Changing a nanobody against a mannose-6-phosphate isomerase

The target is a cupin superfamily mannose-6-phosphate isomerase from Natronorubrum, possibly one domain of it: MDYSVVDPDELEPIEDRDCDLRLVSKSAGLENVAINRFRAEPGEQLPLAYHYHEQQEEAFIVQSGTLHVETPDGEYEVPAGSVFSVRPEAPQRAYNPADAETAVEVFAIGAPAVRGDAVKYEPDDE

The starting nanobody, numbered sequentially along its chain, is: DVQLVESGGGLVQPGGSLRLSCAASGRTLSDYGAGWFRQAPGKAREFVVAITWYELIDDAVSLEGRFTISRDNAKNTVYLQINSLRPEDTAVYYCASEKKSRFEPLTEPEEYDYWGQGTLVTVSS

The two are predicted to dock like this:
Amino acid sequence: MDYSVVDPDELEPIEDRDCDLRLVSKSAGLENVAINRFRAEPGEQLPLAYHYHEQQEEAFIVQSGTLHVETPDGEYEVPAGSVFSVRPEAPQRAYNPADAETAVEVFAIGAPAVRGDAVKYEPDDE
Amino acid sequence: DVQLVESGGGLVQPGGSLRLSCAASGRTLSDYGAGWFRQAPGKAREFVVAITWYELIDDAVSLEGRFTISRDNAKNTVYLQINSLRPEDTAVYYCASEKKSRFEPLTEPEEYDYWGQGTLVTVSS
Repeated sequence: MDYSVVDPDELEPIEDRDCDLRLVSKSAGLENVAINRFRAEPGEQLPLAYHYHEQQEEAFIVQSGTLHVETPDGEYEVPAGSVFSVRPEAPQRAYNPADAETAVEVFAIGAPAVRGDAVKYEPDDE
Repeated sequence: DVQLVESGGGLVQPGGSLRLSCAASGRTLSDYGAGWFRQAPGKAREFVVAITWYELIDDAVSLEGRFTISRDNAKNTVYLQINSLRPEDTAVYYCASEKKSRFEPLTEPEEYDYWGQGTLVTVSS
């Protein structure tokens, strides 16, 4: 398959997630890049937990709403049209706060696509 | 020091059931993934079942769902329930605790930091 067009809204959402997750790159047959579409309603988070990747770098491309990201260095607010980048070993938890007015919609791109790369992060005051 | 101590092994009849226990000290087991492995005489150590810190479970397909992992967090203990025992299940069973809190159950022994000394299960033939 040399070419494909994937509409995330036509994919089945992944079960047992806090928000709506669609596996775009898997459907597109991409092997070296992970592309996922997240849609988080107010109060929902994108990851299963606060975490970091050992090898993968990530970019969050915000399509609508404002993405909030908790990190050990502080909170980031990422408006629609902006990109938030995360280096390997950098912990983060991306979310939509409970008092948000709208959902947040994000494409997350990660490379390399490696199995078992994420590690749960325990903040100091937990 | 992290220590894992297996117990519950013994001689059982084919078709029977057995529950193995793995009590931990020096680490809160529920914060990490855990796994059970086994090694029959003359064979390589074989993956049986693993559980992540958030309760995602993966078991060896070849064991046909006869092996179930569970935890009792109050006792800091992980269990292996073995049902429908067969003579080929005769092995030393080891529990292990994961190096880091991963989001997938890991099936390779090299991914585990801590190991118990094992408990022998013998199924009569």

Every structure and every gain, loss or lack of change described here is computed rather than measured.

The first round makes W53V in CDR2, where the tryptophan rests against target A49 and K120. Predicted affinity falls sharply, and the variant cannot be placed reliably on the target. Valine is probably too short to replace the broad indole ring. The starting sequence remains the working design.

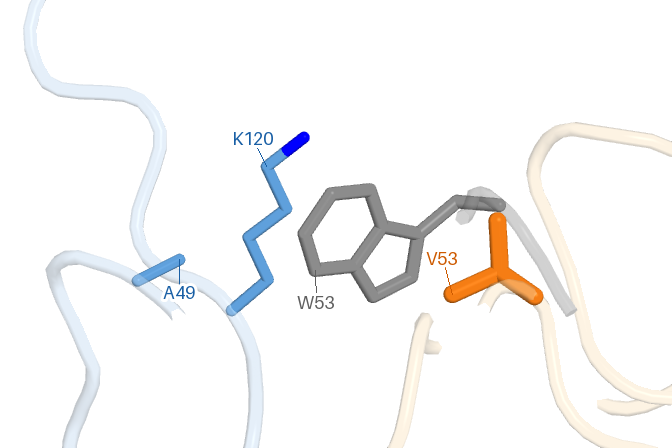
W53V near target A49 and K120, with the old side chain gray, the new one orange and target residues blue. Each close-up shows one of several predicted models, with close polar atoms joined by dashes; the text follows the consensus of the predictions, so the two can differ.

Next comes S101A in CDR3. The serine lies against target K120, and their backbones share a hydrogen bond. The variant is expected to be a stronger binder and becomes the working design. Alanine keeps both interactions, so the contacts do not explain the gain, though the hydroxyl appears dispensable.

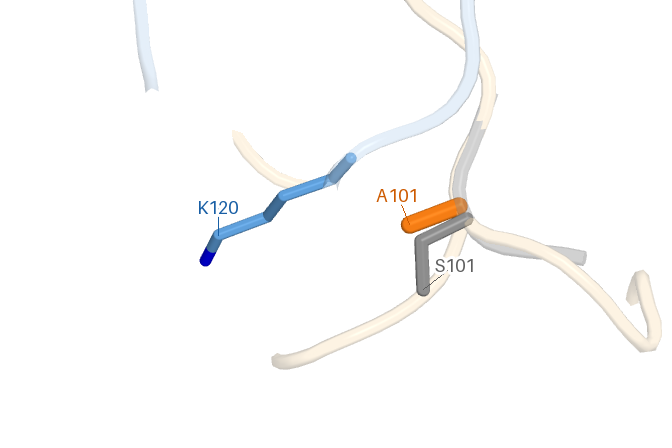
S101A beside target K120.

E104R reverses a charge in CDR3. The glutamate lies along target R115 and G116, forming a salt bridge with the former and a hydrogen bond to the backbone of the latter. The change is predicted to be very damaging and is dropped. Arginine retains only the packing on G116, and a new backbone bond between binder F103 and target A118 does not compensate. Replacing attraction to R115 with a like charge is the likely cause.

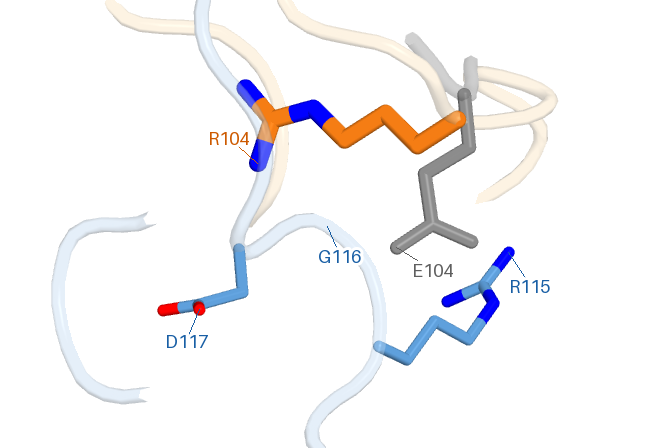
E104R with target R115, G116 and D117.

The fourth round combines Y54H/L56K/F103D. In CDR2, Y54 touches target L48 and L56 has no persistent partner; in CDR3, F103 spreads over target L48, A49, H51, A118, V119 and K120. Predicted affinity rises, and all three changes enter the working design. H54 still meets L48, K56 stays free, and D103 packs only on A118, bonding to it backbone to backbone. Elsewhere, binder W53 reaches L48, binder D58 forms a salt bridge with target R115, and the backbone of binder P105 bonds to R115. Removing the bulky ring may let the loops settle differently, but no single change can take the credit.

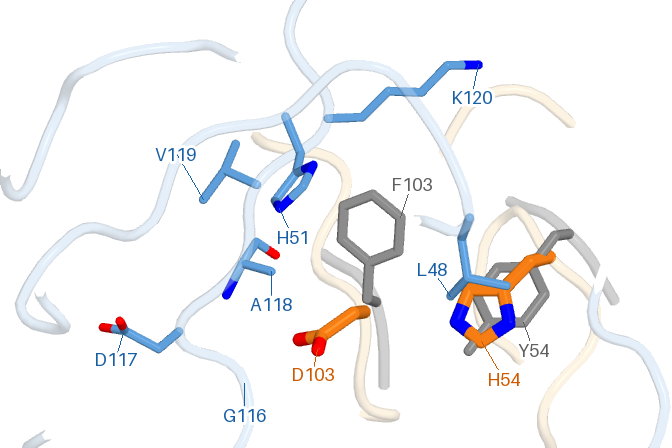
F103D and Y54H among target L48, H51 and G116 to K120.

H54S/D103H/E104D alters the binder residues that meet target L48, A118 and R115/G116, respectively. It scores far below the working design and is discarded. S54 only grazes L48, while H103 keeps the backbone bond to A118 and adds contact with target L48 and H51. D104 stays beside R115 and bonds to the G116 backbone, but lacks the salt bridge. Aspartate may be too short for that pairing, although the other changes could contribute.

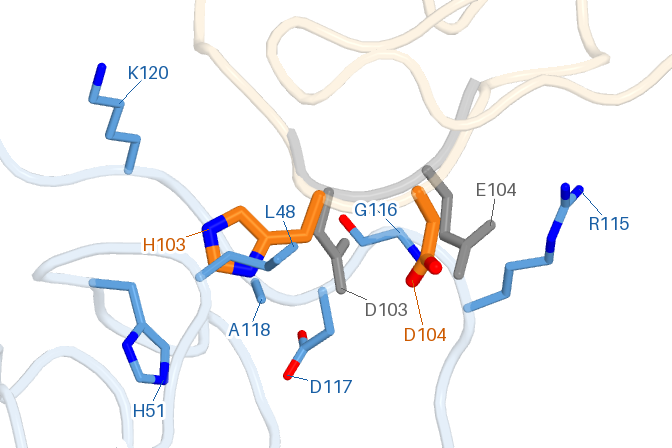
D103H and E104D near target L48, H51, R115, G116 and A118.

K100G removes a CDR3 side chain that forms a salt bridge with target E54 and leans on target V119. The result is expected to be a weaker binder, so lysine stays. Glycine loses the bridge and hardly reaches V119. Lysine probably suits this site because it offers both a hydrocarbon stem and a charged tip.

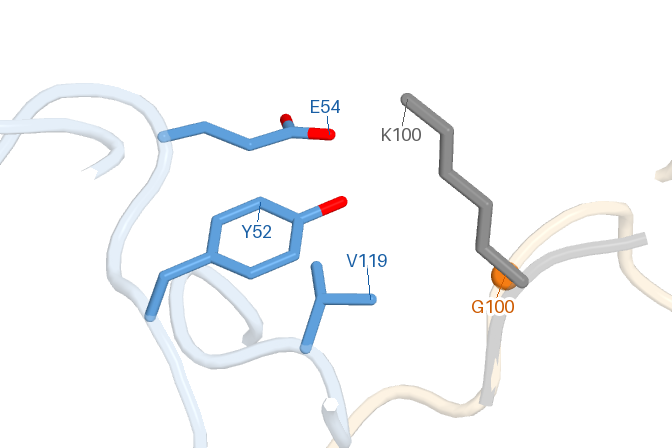
K100G with target Y52, E54 and V119.

In CDR1, D31Q replaces a residue with no lasting target contact. The change is predicted to be tolerated, with no clear gain, and is not adopted. Glutamine finds no partner either, suggesting that the charge here matters little.

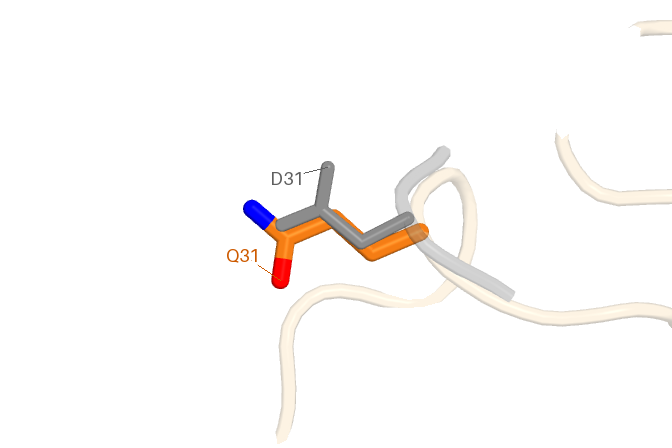
D31Q, with no target residue near enough to draw.

T52S trims a methyl group from a CDR2 residue that makes no steady contact with the target. Predicted affinity is essentially unchanged, and threonine is retained. Serine also stays clear of the target, which probably explains the indifference.

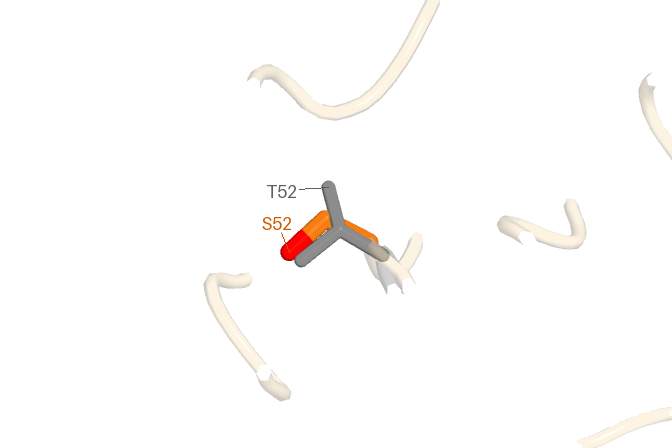
T52S, with no target residue within drawing range.

D103G acts on the aspartate that packs against target A118 and bonds to its backbone. The variant is expected to be a much weaker binder and is set aside. Glycine loses the bond and merely brushes target L48 and A118. A backbone bond can still depend on the side chain: glycine's flexibility may leave the loop less able to hold the required shape.

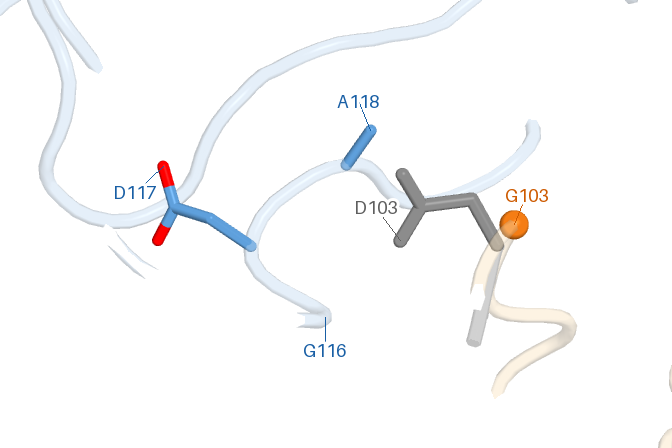
D103G beside target G116, D117 and A118.

The tenth round tries W53Y/K100M/A101Y. W53 covers target L48, A49 and K120, K100 engages target E54 and V119, and A101 pairs with the K120 backbone. The combination is predicted to be severely damaging, yields no trustworthy binding arrangement, and is abandoned. It shrinks the ring at 53, removes the charge at 100 and adds bulk at 101, any of which might disturb the fit.

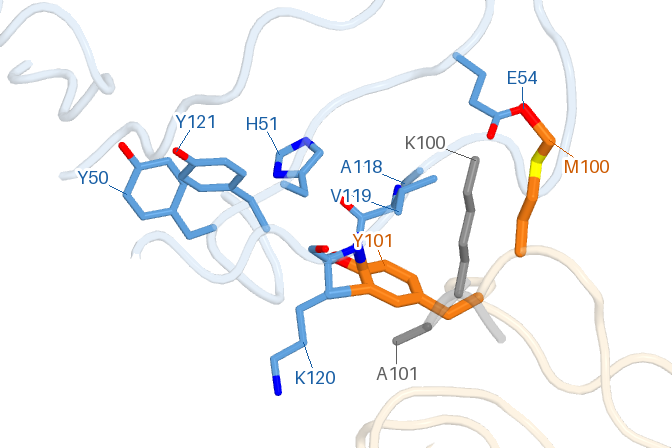
A101Y and K100M among target H51, E54 and A118 to Y121.

A101S/D103F/L106G restores two starting residues, at the positions paired with target K120 and A118, and removes a CDR3 leucine that has no stable contact. Predicted affinity falls steeply, leaving the working design as it is. S101 keeps its backbone bond and G106 has no partner. F103 regains its broad packing but lacks the backbone bond to A118. Touching more of the target evidently does not guarantee a better prediction, though the separate effects are unresolved.

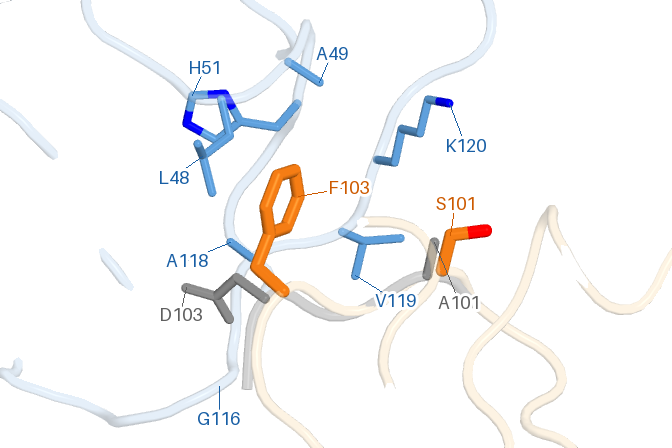
D103F and A101S near target L48, A49, H51 and A118 to K120.

D58E/A101E/R102K follows. D58 pairs with target R115 and A101 with target K120, while R102 forms a salt bridge with target E54, bonds to the G116 backbone and packs on V119. This variant scores far below the working design and is not kept. The new residues preserve those interactions, but the nanobody shifts on the target and E101 comes close to target E122. Repulsion between these glutamates is one plausible contributor.

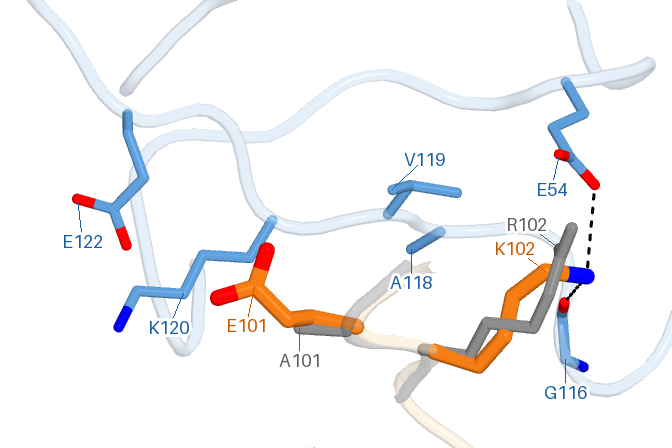
R102K and A101E with target E54, G116, V119, K120 and E122.

L106M puts a more flexible, unbranched side chain in place of the CDR3 leucine, which still has no steady partner. The change is predicted to be advantageous and joins the working design. Methionine only skims target R115 and G116, while the backbone of binder D31 gains a hydrogen bond to target K120. With so little direct contact, the benefit may come from a subtle adjustment in how the loops sit.

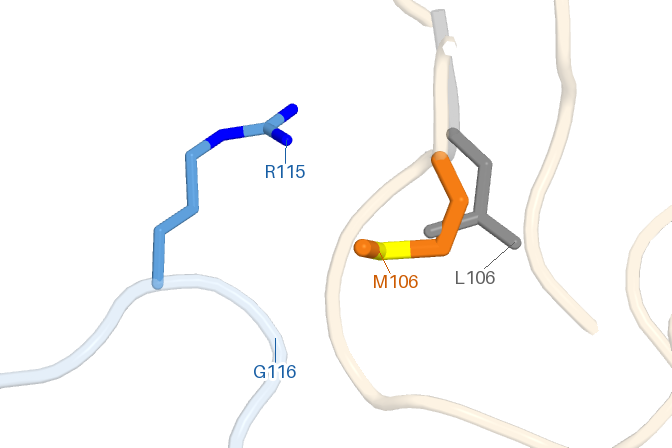
L106M beside target R115 and G116.

D58E/K100H/R102E changes the binder's salt-bridge partner for target R115 and both of its partners for target E54. Predicted affinity falls drastically, no dependable complex emerges, and the changes are rejected. Histidine is mostly uncharged at neutral pH and glutamate is negative, so the likely problem is that attraction to E54 gives way to repulsion. The part played by D58E is unknown.

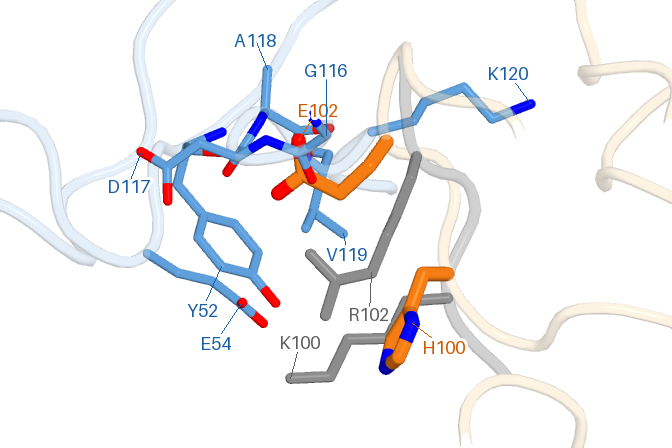
R102E and K100H, overlaid on the working design's pose, near target E54, G116 and V119.

E104L puts a hydrophobic residue where glutamate packs along target R115 and G116 and pairs with the R115 charge. The variant is expected to be a weaker binder, and glutamate stays. Leucine preserves the packing without the salt bridge. Its penalty is smaller than that of arginine earlier, consistent with a missing attraction costing less than an opposing charge.

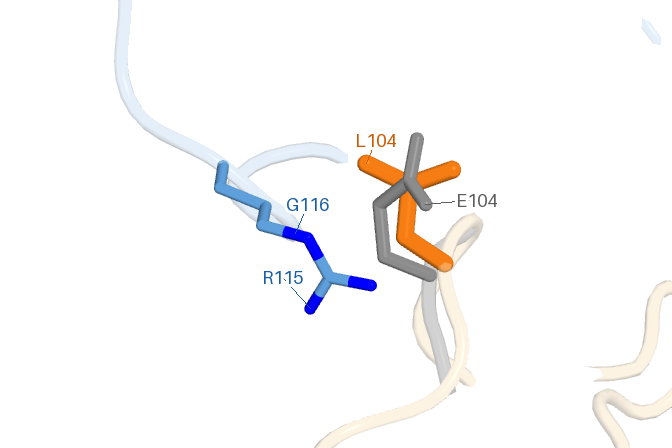
E104L with target R115 and G116.

R102K is now tested alone, at the arginine that engages target E54, G116 and V119. It scores below the working design and is not carried forward. Lysine makes the same kinds of contact, so they offer no clear explanation. Arginine's flat guanidinium group may simply provide better bonding geometry.

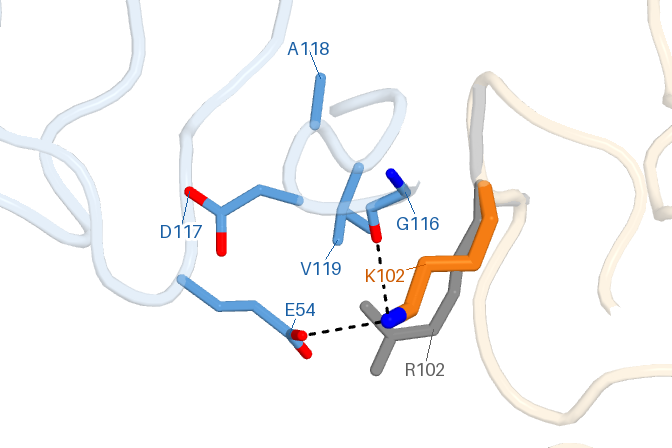
R102K among target E54, G116 and V119.

D58T removes the CDR2 charge that pairs with target R115. Predicted affinity stays about level, and the working design keeps aspartate. Threonine scarcely contacts R115, so this salt bridge seems to contribute little, perhaps because binder E104 already pairs with the same arginine.

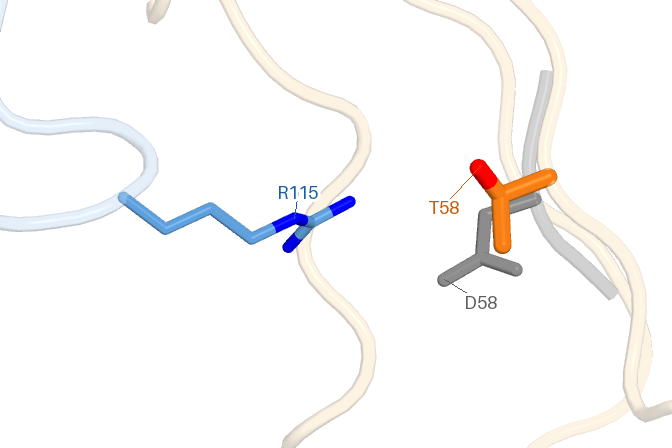
D58T beside target R115.

The best design overall carries Y54H/L56K/S101A/F103D/L106M. It has a confidently modelled interface and is expected to be a much stronger binder than the start: DVQLVESGGGLVQPGGSLRLSCAASGRTLSDYGAGWFRQAPGKAREFVVAITWHEKIDDAVSLEGRFTISRDNAKNTVYLQINSLRPEDTAVYYCASEKKARDEPMTEPEEYDYWGQGTLVTVSS

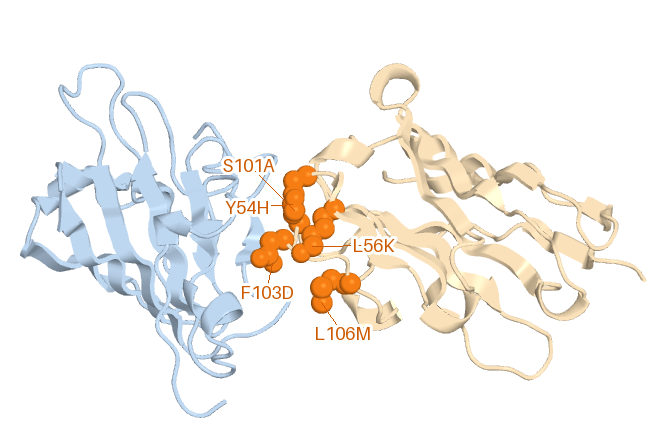
The final complex, with the target pale blue, the binder pale orange and side chains that differ from the start as orange spheres.

Against this target, the predictions favor a CDR3 that follows the stretch from R115 to K120, with backbone hydrogen bonds from binder 101 to K120 and from binder 103 to A118. Small alanine suits 101, and aspartate is the best-supported choice at 103. Around this pairing, the charges should complement the target: lysine at 100 and arginine, in preference to lysine, at 102 for target E54, and glutamate at 104 for target R115. In CDR2, they favor tryptophan at 53 against target L48, A49 and K120, with histidine at 54 also meeting L48. Methionine is preferred to leucine at 106, while binder positions 31, 52 and 58 accept the substitutions tried.

The predictions argue against a small residue at 53, glycine at 100 or 103, and a neutral or positive residue at 104. Acidic residues at 101 or 102, near target E122 and E54, and bulky rings at 101 or 103 also look unpromising, although that evidence comes only from combined changes.